# Reading a nanobody's interface with ribosomal protein uS7

The binder covers a surface of helices and loops on small ribosomal subunit protein uS7 from Halococcus morrhuae, where acidic and polar side chains mix with a few hydrophobic ones. Every structure here is a model, so read each effect on binding as a prediction.

Target: MSESEAPEPDQPAGAEEATGAKLFERWDVTGIEYDDPSTERYITVTPVEHTMGRHAGKQFQKSEISIVERLINRLMQTDENTGKKQQATRIVRNAFDLIAERTEESPVQVLVSAVENAAPREETVRLKYGGISVPQAVDVAPQRRVDQALKFIAEGTHSASFKSPTDAHEALAEQLTGAANYDVQTYAVNQKEEKERVAAAAR

Starting nanobody: EVQLVESGGGLVQAGGSLGLSCSASGLIFRRYIMGWYRQAPGKQREFVARIMPLGKTNYADTVKGRFTISRDNAKNTVYLQMNSLKPEDTAVYYCSSSRGLYDDYWGQGTLVTVSS

Numbering runs sequentially along each chain, with no antibody scheme. Swaps are always in the binder, and each mutant is built on and compared with the incumbent, the best design so far.

## R30K and G100M

Q: True or false: R30K with G100M changes predicted binding very little.

A: False; predicted binding deteriorates. In the incumbent, R30 in CDR1 forms a salt bridge with target D35, and G100 in CDR3 grazes target Y182, V184 and E193. Methionine may crowd that spot, but the mutant has no reliable pose, and neither swap can be singled out.

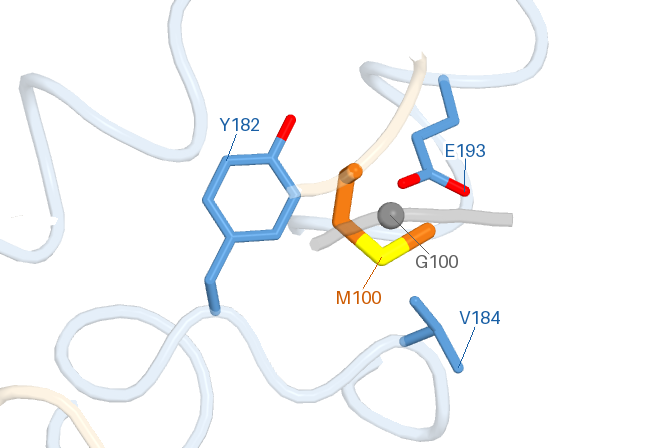
G100M near target Y182, V184 and E193, with the old side chain gray, the new one orange and target residues blue. These views use one predicted model apiece and draw its polar contacts as dashes; a bond that most other predictions lack is treated as absent in the text.

## R99F and G100K

Q: Is binding with R99F and G100K modelled as tighter, looser or the same?

A: Looser. R99 in CDR3 hydrogen-bonds to target N117 and lies against target Y182. Phenylalanine cannot make that bond, and lysine adds bulk next door. Either could explain the uncertain docking.

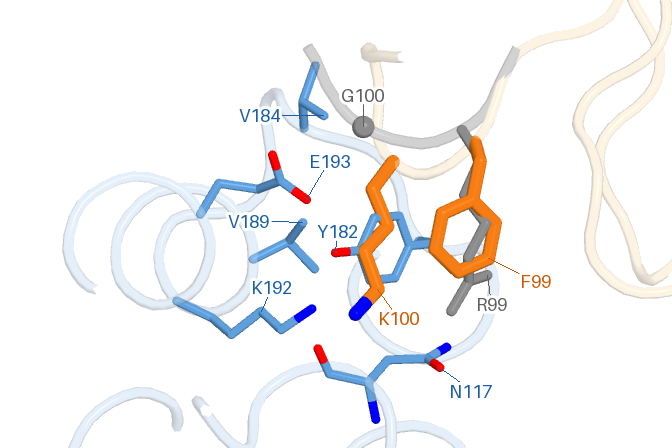
R99F and G100K laid onto the incumbent's pose, near target N117, Y182 and E193.

## R30K and L54E

Q: Is the mutant with R30K and L54E expected to bind worse?

A: Yes, worse. L54 in CDR2 nestles against target E105, V110 and N181, and its backbone hydrogen-bonds to N181. Glutamate may be repelled by E105, though no dependable pose emerges and R30K could share the blame.

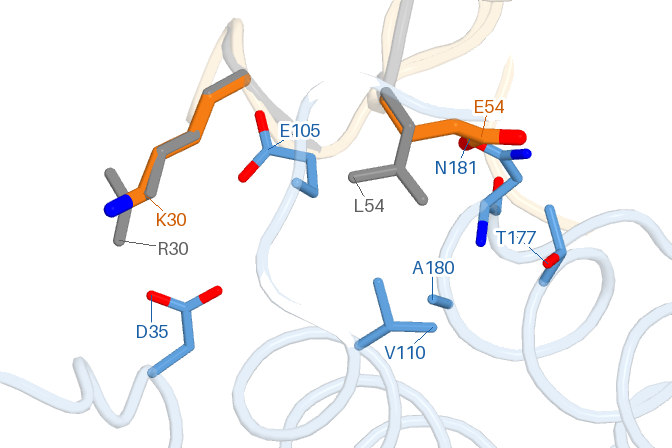
R30K and L54E overlaid on the incumbent's pose, with target D35, E105, V110 and N181.

## R99I

Q: Plainly, does R99I help or harm predicted binding?

A: It harms, and the model cannot place the mutant with confidence. Short, branched isoleucine lacks arginine's reach and hydrogen-bond donors, so losing the link to target N117 is a likely cause.

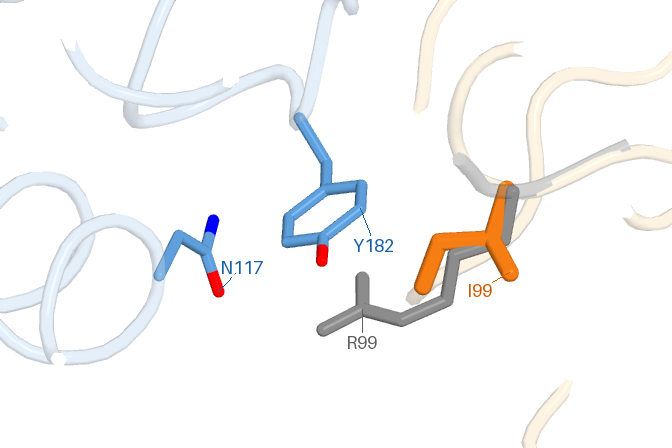
R99I set onto the incumbent's pose, beside target N117 and Y182.

## M52L and G100A

Q: Should M52L with G100A count as a predicted downgrade?

A: Yes, a downgrade. M52 in CDR2 rests on target N181. Leucine might fit less well there, or even alanine's methyl might disturb CDR3. Without a trustworthy pose, the cause stays open.

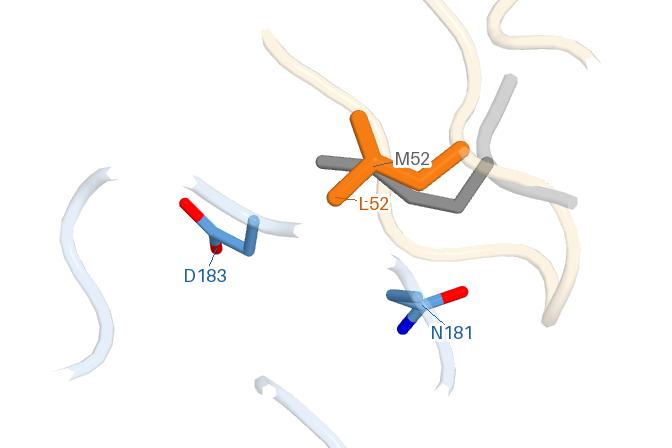
M52L near target N181 and D183.

## R31L

Q: Does modelled binding survive R31L intact?

A: No, it weakens. R31 in CDR1 hydrogen-bonds to the backbone of target D35. Leucine offers this acidic loop residue neither a donor nor a positive charge, which may be why no clear binding mode appears.

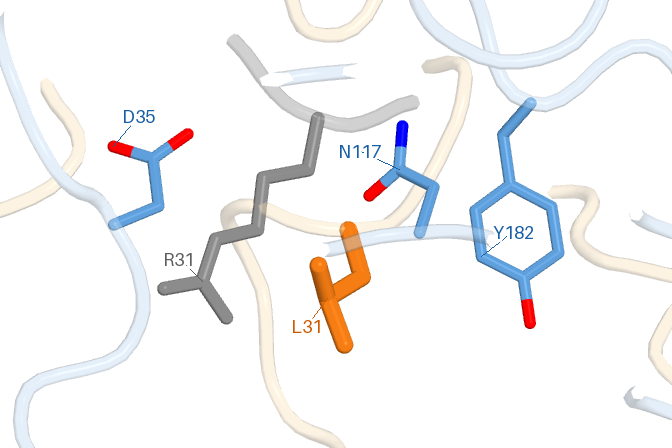
R31L with target D35, N117 and Y182.

## R99Y

Q: True or false: R99Y leaves predicted binding much as it is.

A: False; predicted binding declines, and the pose is unresolved. Tyrosine could in principle pack and hydrogen-bond, yet it fares worse than arginine, as isoleucine does. Engaging target N117 and Y182 together seems to call for arginine's shape or charge.

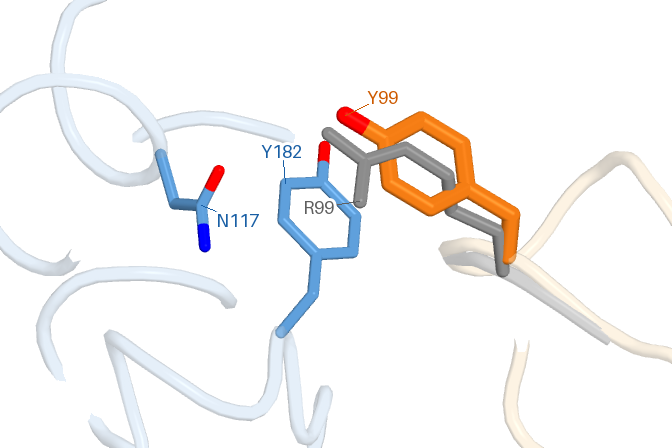
R99Y superimposed on the incumbent's pose, by target N117 and Y182.

## K56Q

Q: What is the computed verdict on K56Q: tighter, looser or the same?

A: Much tighter. K56 in CDR2 has no lasting contact with the target, whereas glutamine hydrogen-bonds to target N181. Amides can both donate and accept hydrogen bonds, and this pairing probably secures CDR2. The mutant becomes the incumbent.

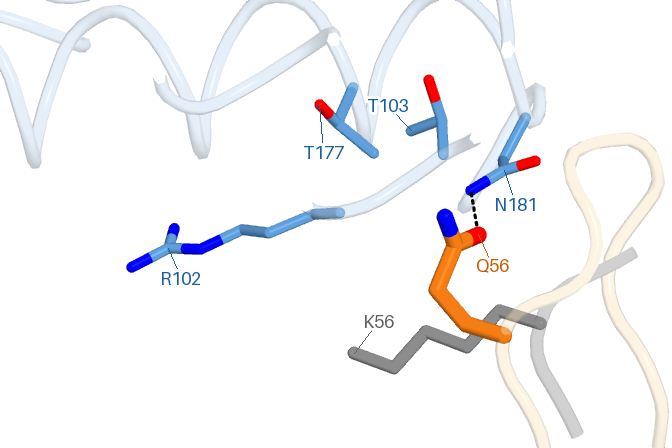
K56Q among target R102, T103, T177 and N181.

## P53N and L54Y

Q: Is the mutant with P53N and L54Y predicted to bind worse?

A: Yes, far worse. P53 in CDR2 touches target N181, while L54 lies against target T103 and N181. Losing proline may loosen the loop, and tyrosine may be too bulky, but no credible pose is available to tell.

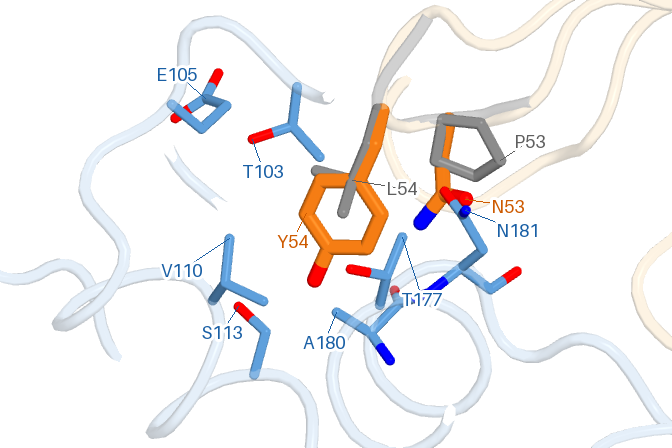
P53N and L54Y laid onto the incumbent's pose, near target T103, E105, V110 and N181.

## M52Y and D104I

Q: Do M52Y and D104I together help or harm modelled binding?

A: They help. Methionine rests only on target N181, while tyrosine's broad ring also covers target D183. Binder R31 also regains its hydrogen bond to the target's D35 backbone. Position 104 in CDR3 makes no persistent contact before or after, though removing a negative charge could suit this acidic surface. The credit cannot be divided, and both swaps carry forward.

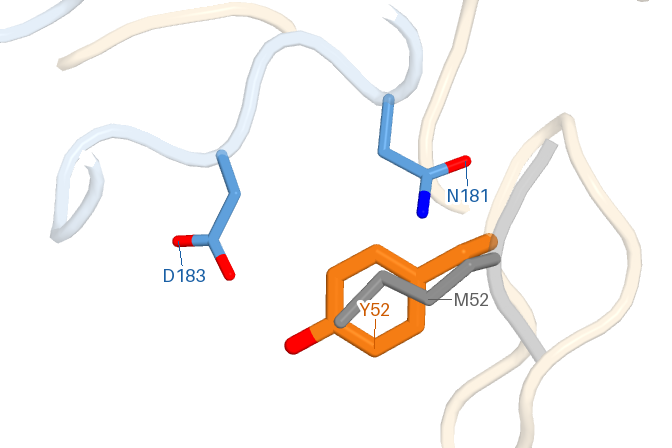
M52Y beside target N181 and D183.

## L54S

Q: Should L54S be considered a computed downgrade from the incumbent?

A: Yes, a large one, with no convincing pose. L54 sits among target E105, V110, T177 and N181. Serine keeps the backbone atoms that bond to N181 but gives up most of the side chain, suggesting that leucine's nonpolar packing matters in its own right.

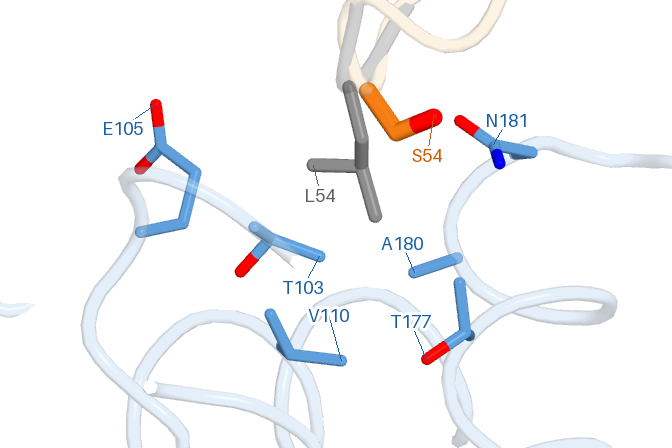
L54S overlaid on the incumbent's pose, amid target E105, V110, T177 and N181.

## R31K and L101R

Q: Does predicted binding come through R31K and L101R intact?

A: Yes, and predicted binding improves. L101 in CDR3 only leans on target V184. Arginine keeps that contact and reaches a target helix, adding a hydrogen bond to N190, a salt bridge with E194 and a bond from its own backbone to E193. Binder G100 also gains a backbone-to-backbone hydrogen bond with target Y182.

K31 still touches target D35 but loses the hydrogen bond and salt bridge that R31 makes in the incumbent. L101R therefore looks the likelier source of the gain, though it is never tested alone. Both swaps join the incumbent.

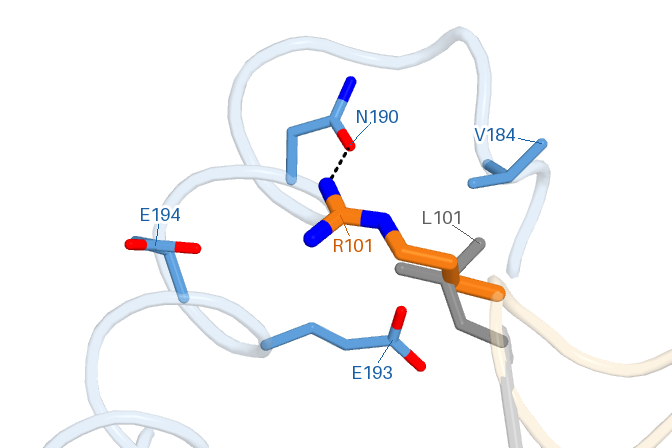
L101R with target V184, N190, E193 and E194.

## P53A and L54R

Q: True or false: P53A with L54R hardly alters computed binding.

A: False; computed binding deteriorates sharply. R54 forms a salt bridge with target E105, hydrogen-bonds to target S113 and touches target A180, while keeping its hold on N181. However, leucine's packing against target T103, V110 and T177 disappears, and A53 only brushes N181. The new polar bonds apparently cannot repay the lost packing or the lost rigidity of proline.

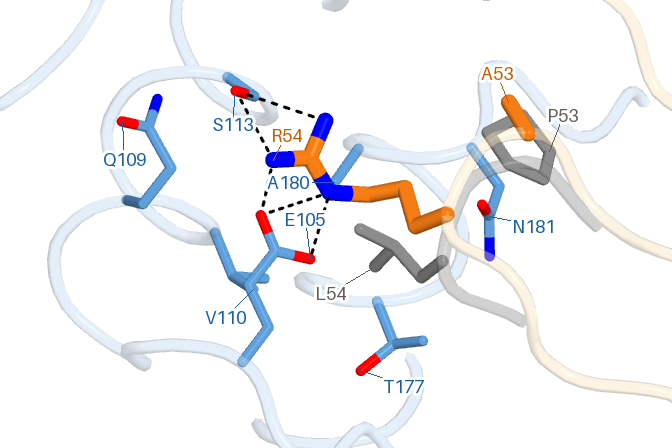
P53A and L54R near target E105, S113, A180 and N181.

## K31M and Y52L

Q: Do K31M and Y52L make predicted binding tighter, looser or the same?

A: Much looser. M31 still touches target D35, but without a complementary charge. L52 keeps target N181 and loses D183. Binder L54 also slips off target T177, and G100 loses its backbone bond to target Y182. The disturbance thus spreads beyond the swapped residues, and either could be responsible.

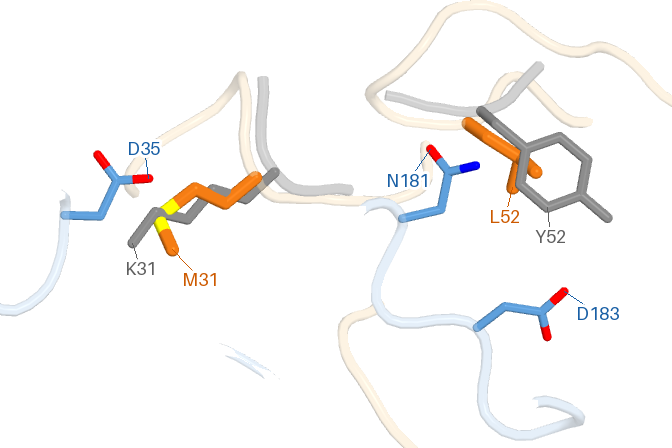
K31M and Y52L with target D35, N181 and D183.

## Q56K and G100S

Q: Is the mutant with Q56K and G100S modelled to bind worse?

A: Yes, far worse. K56 trades the hydrogen bond to target N181 for a salt bridge with target D183. S100 touches target Y182 without glycine's backbone bond, and L54 loses contact with target E105. New salt bridges from R30 to target E33 and from R101 to target E193 do not rescue it. Undoing K56Q plausibly costs much, although serine may contribute.

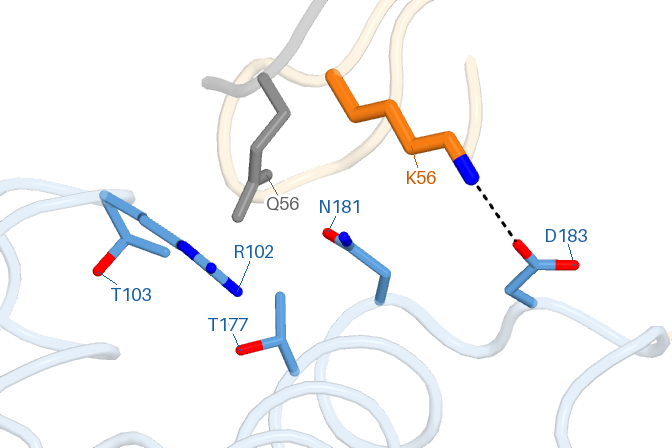
Q56K near target T177, N181 and D183.

## The resulting design

The best design carries R31K, M52Y, K56Q, L101R and D104I. It is predicted to bind far better than the start, with a confidently modelled interface.

Final nanobody: EVQLVESGGGLVQAGGSLGLSCSASGLIFRKYIMGWYRQAPGKQREFVARIYPLGQTNYADTVKGRFTISRDNAKNTVYLQMNSLKPEDTAVYYCSSSRGRYDIYWGQGTLVTVSS

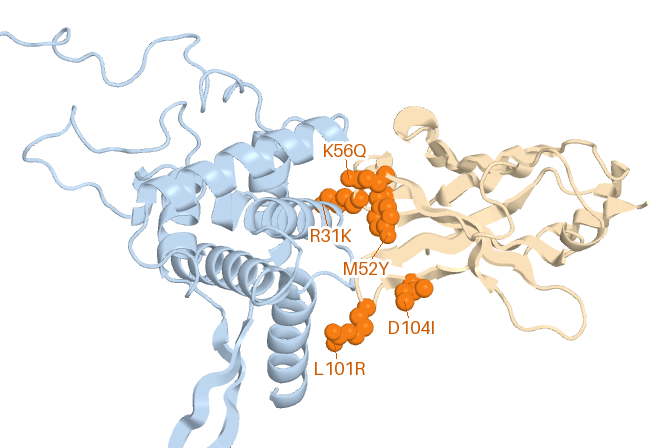
The whole final complex, target pale blue and binder pale orange, with side chains that differ from the start as orange spheres.

## What this target wants

The predictions favor a CDR2 gathered around target N181: a broad ring at 52 that also covers D183, proline at 53, leucine at 54 against T103, E105, V110 and T177, and an amide at 56. The evidence is most direct for L54 and Q56, each tested by a single swap.

In CDR3, they favor arginine at 99 for target N117 and Y182, glycine at 100 for a close backbone approach, and arginine at 101 for target N190, E193 and E194. In CDR1, they favor R30 and a positive side chain at 31, both facing target D35.

The models discourage replacing L54 or R99 and putting a nonpolar residue at 31. Side chains at 100 also look unwelcome, though they are tried only alongside other swaps. Avoid chasing salt bridges at the expense of fit: even on this acidic surface, mutants that gain them while losing packing or hydrogen bonds are predicted to bind far worse.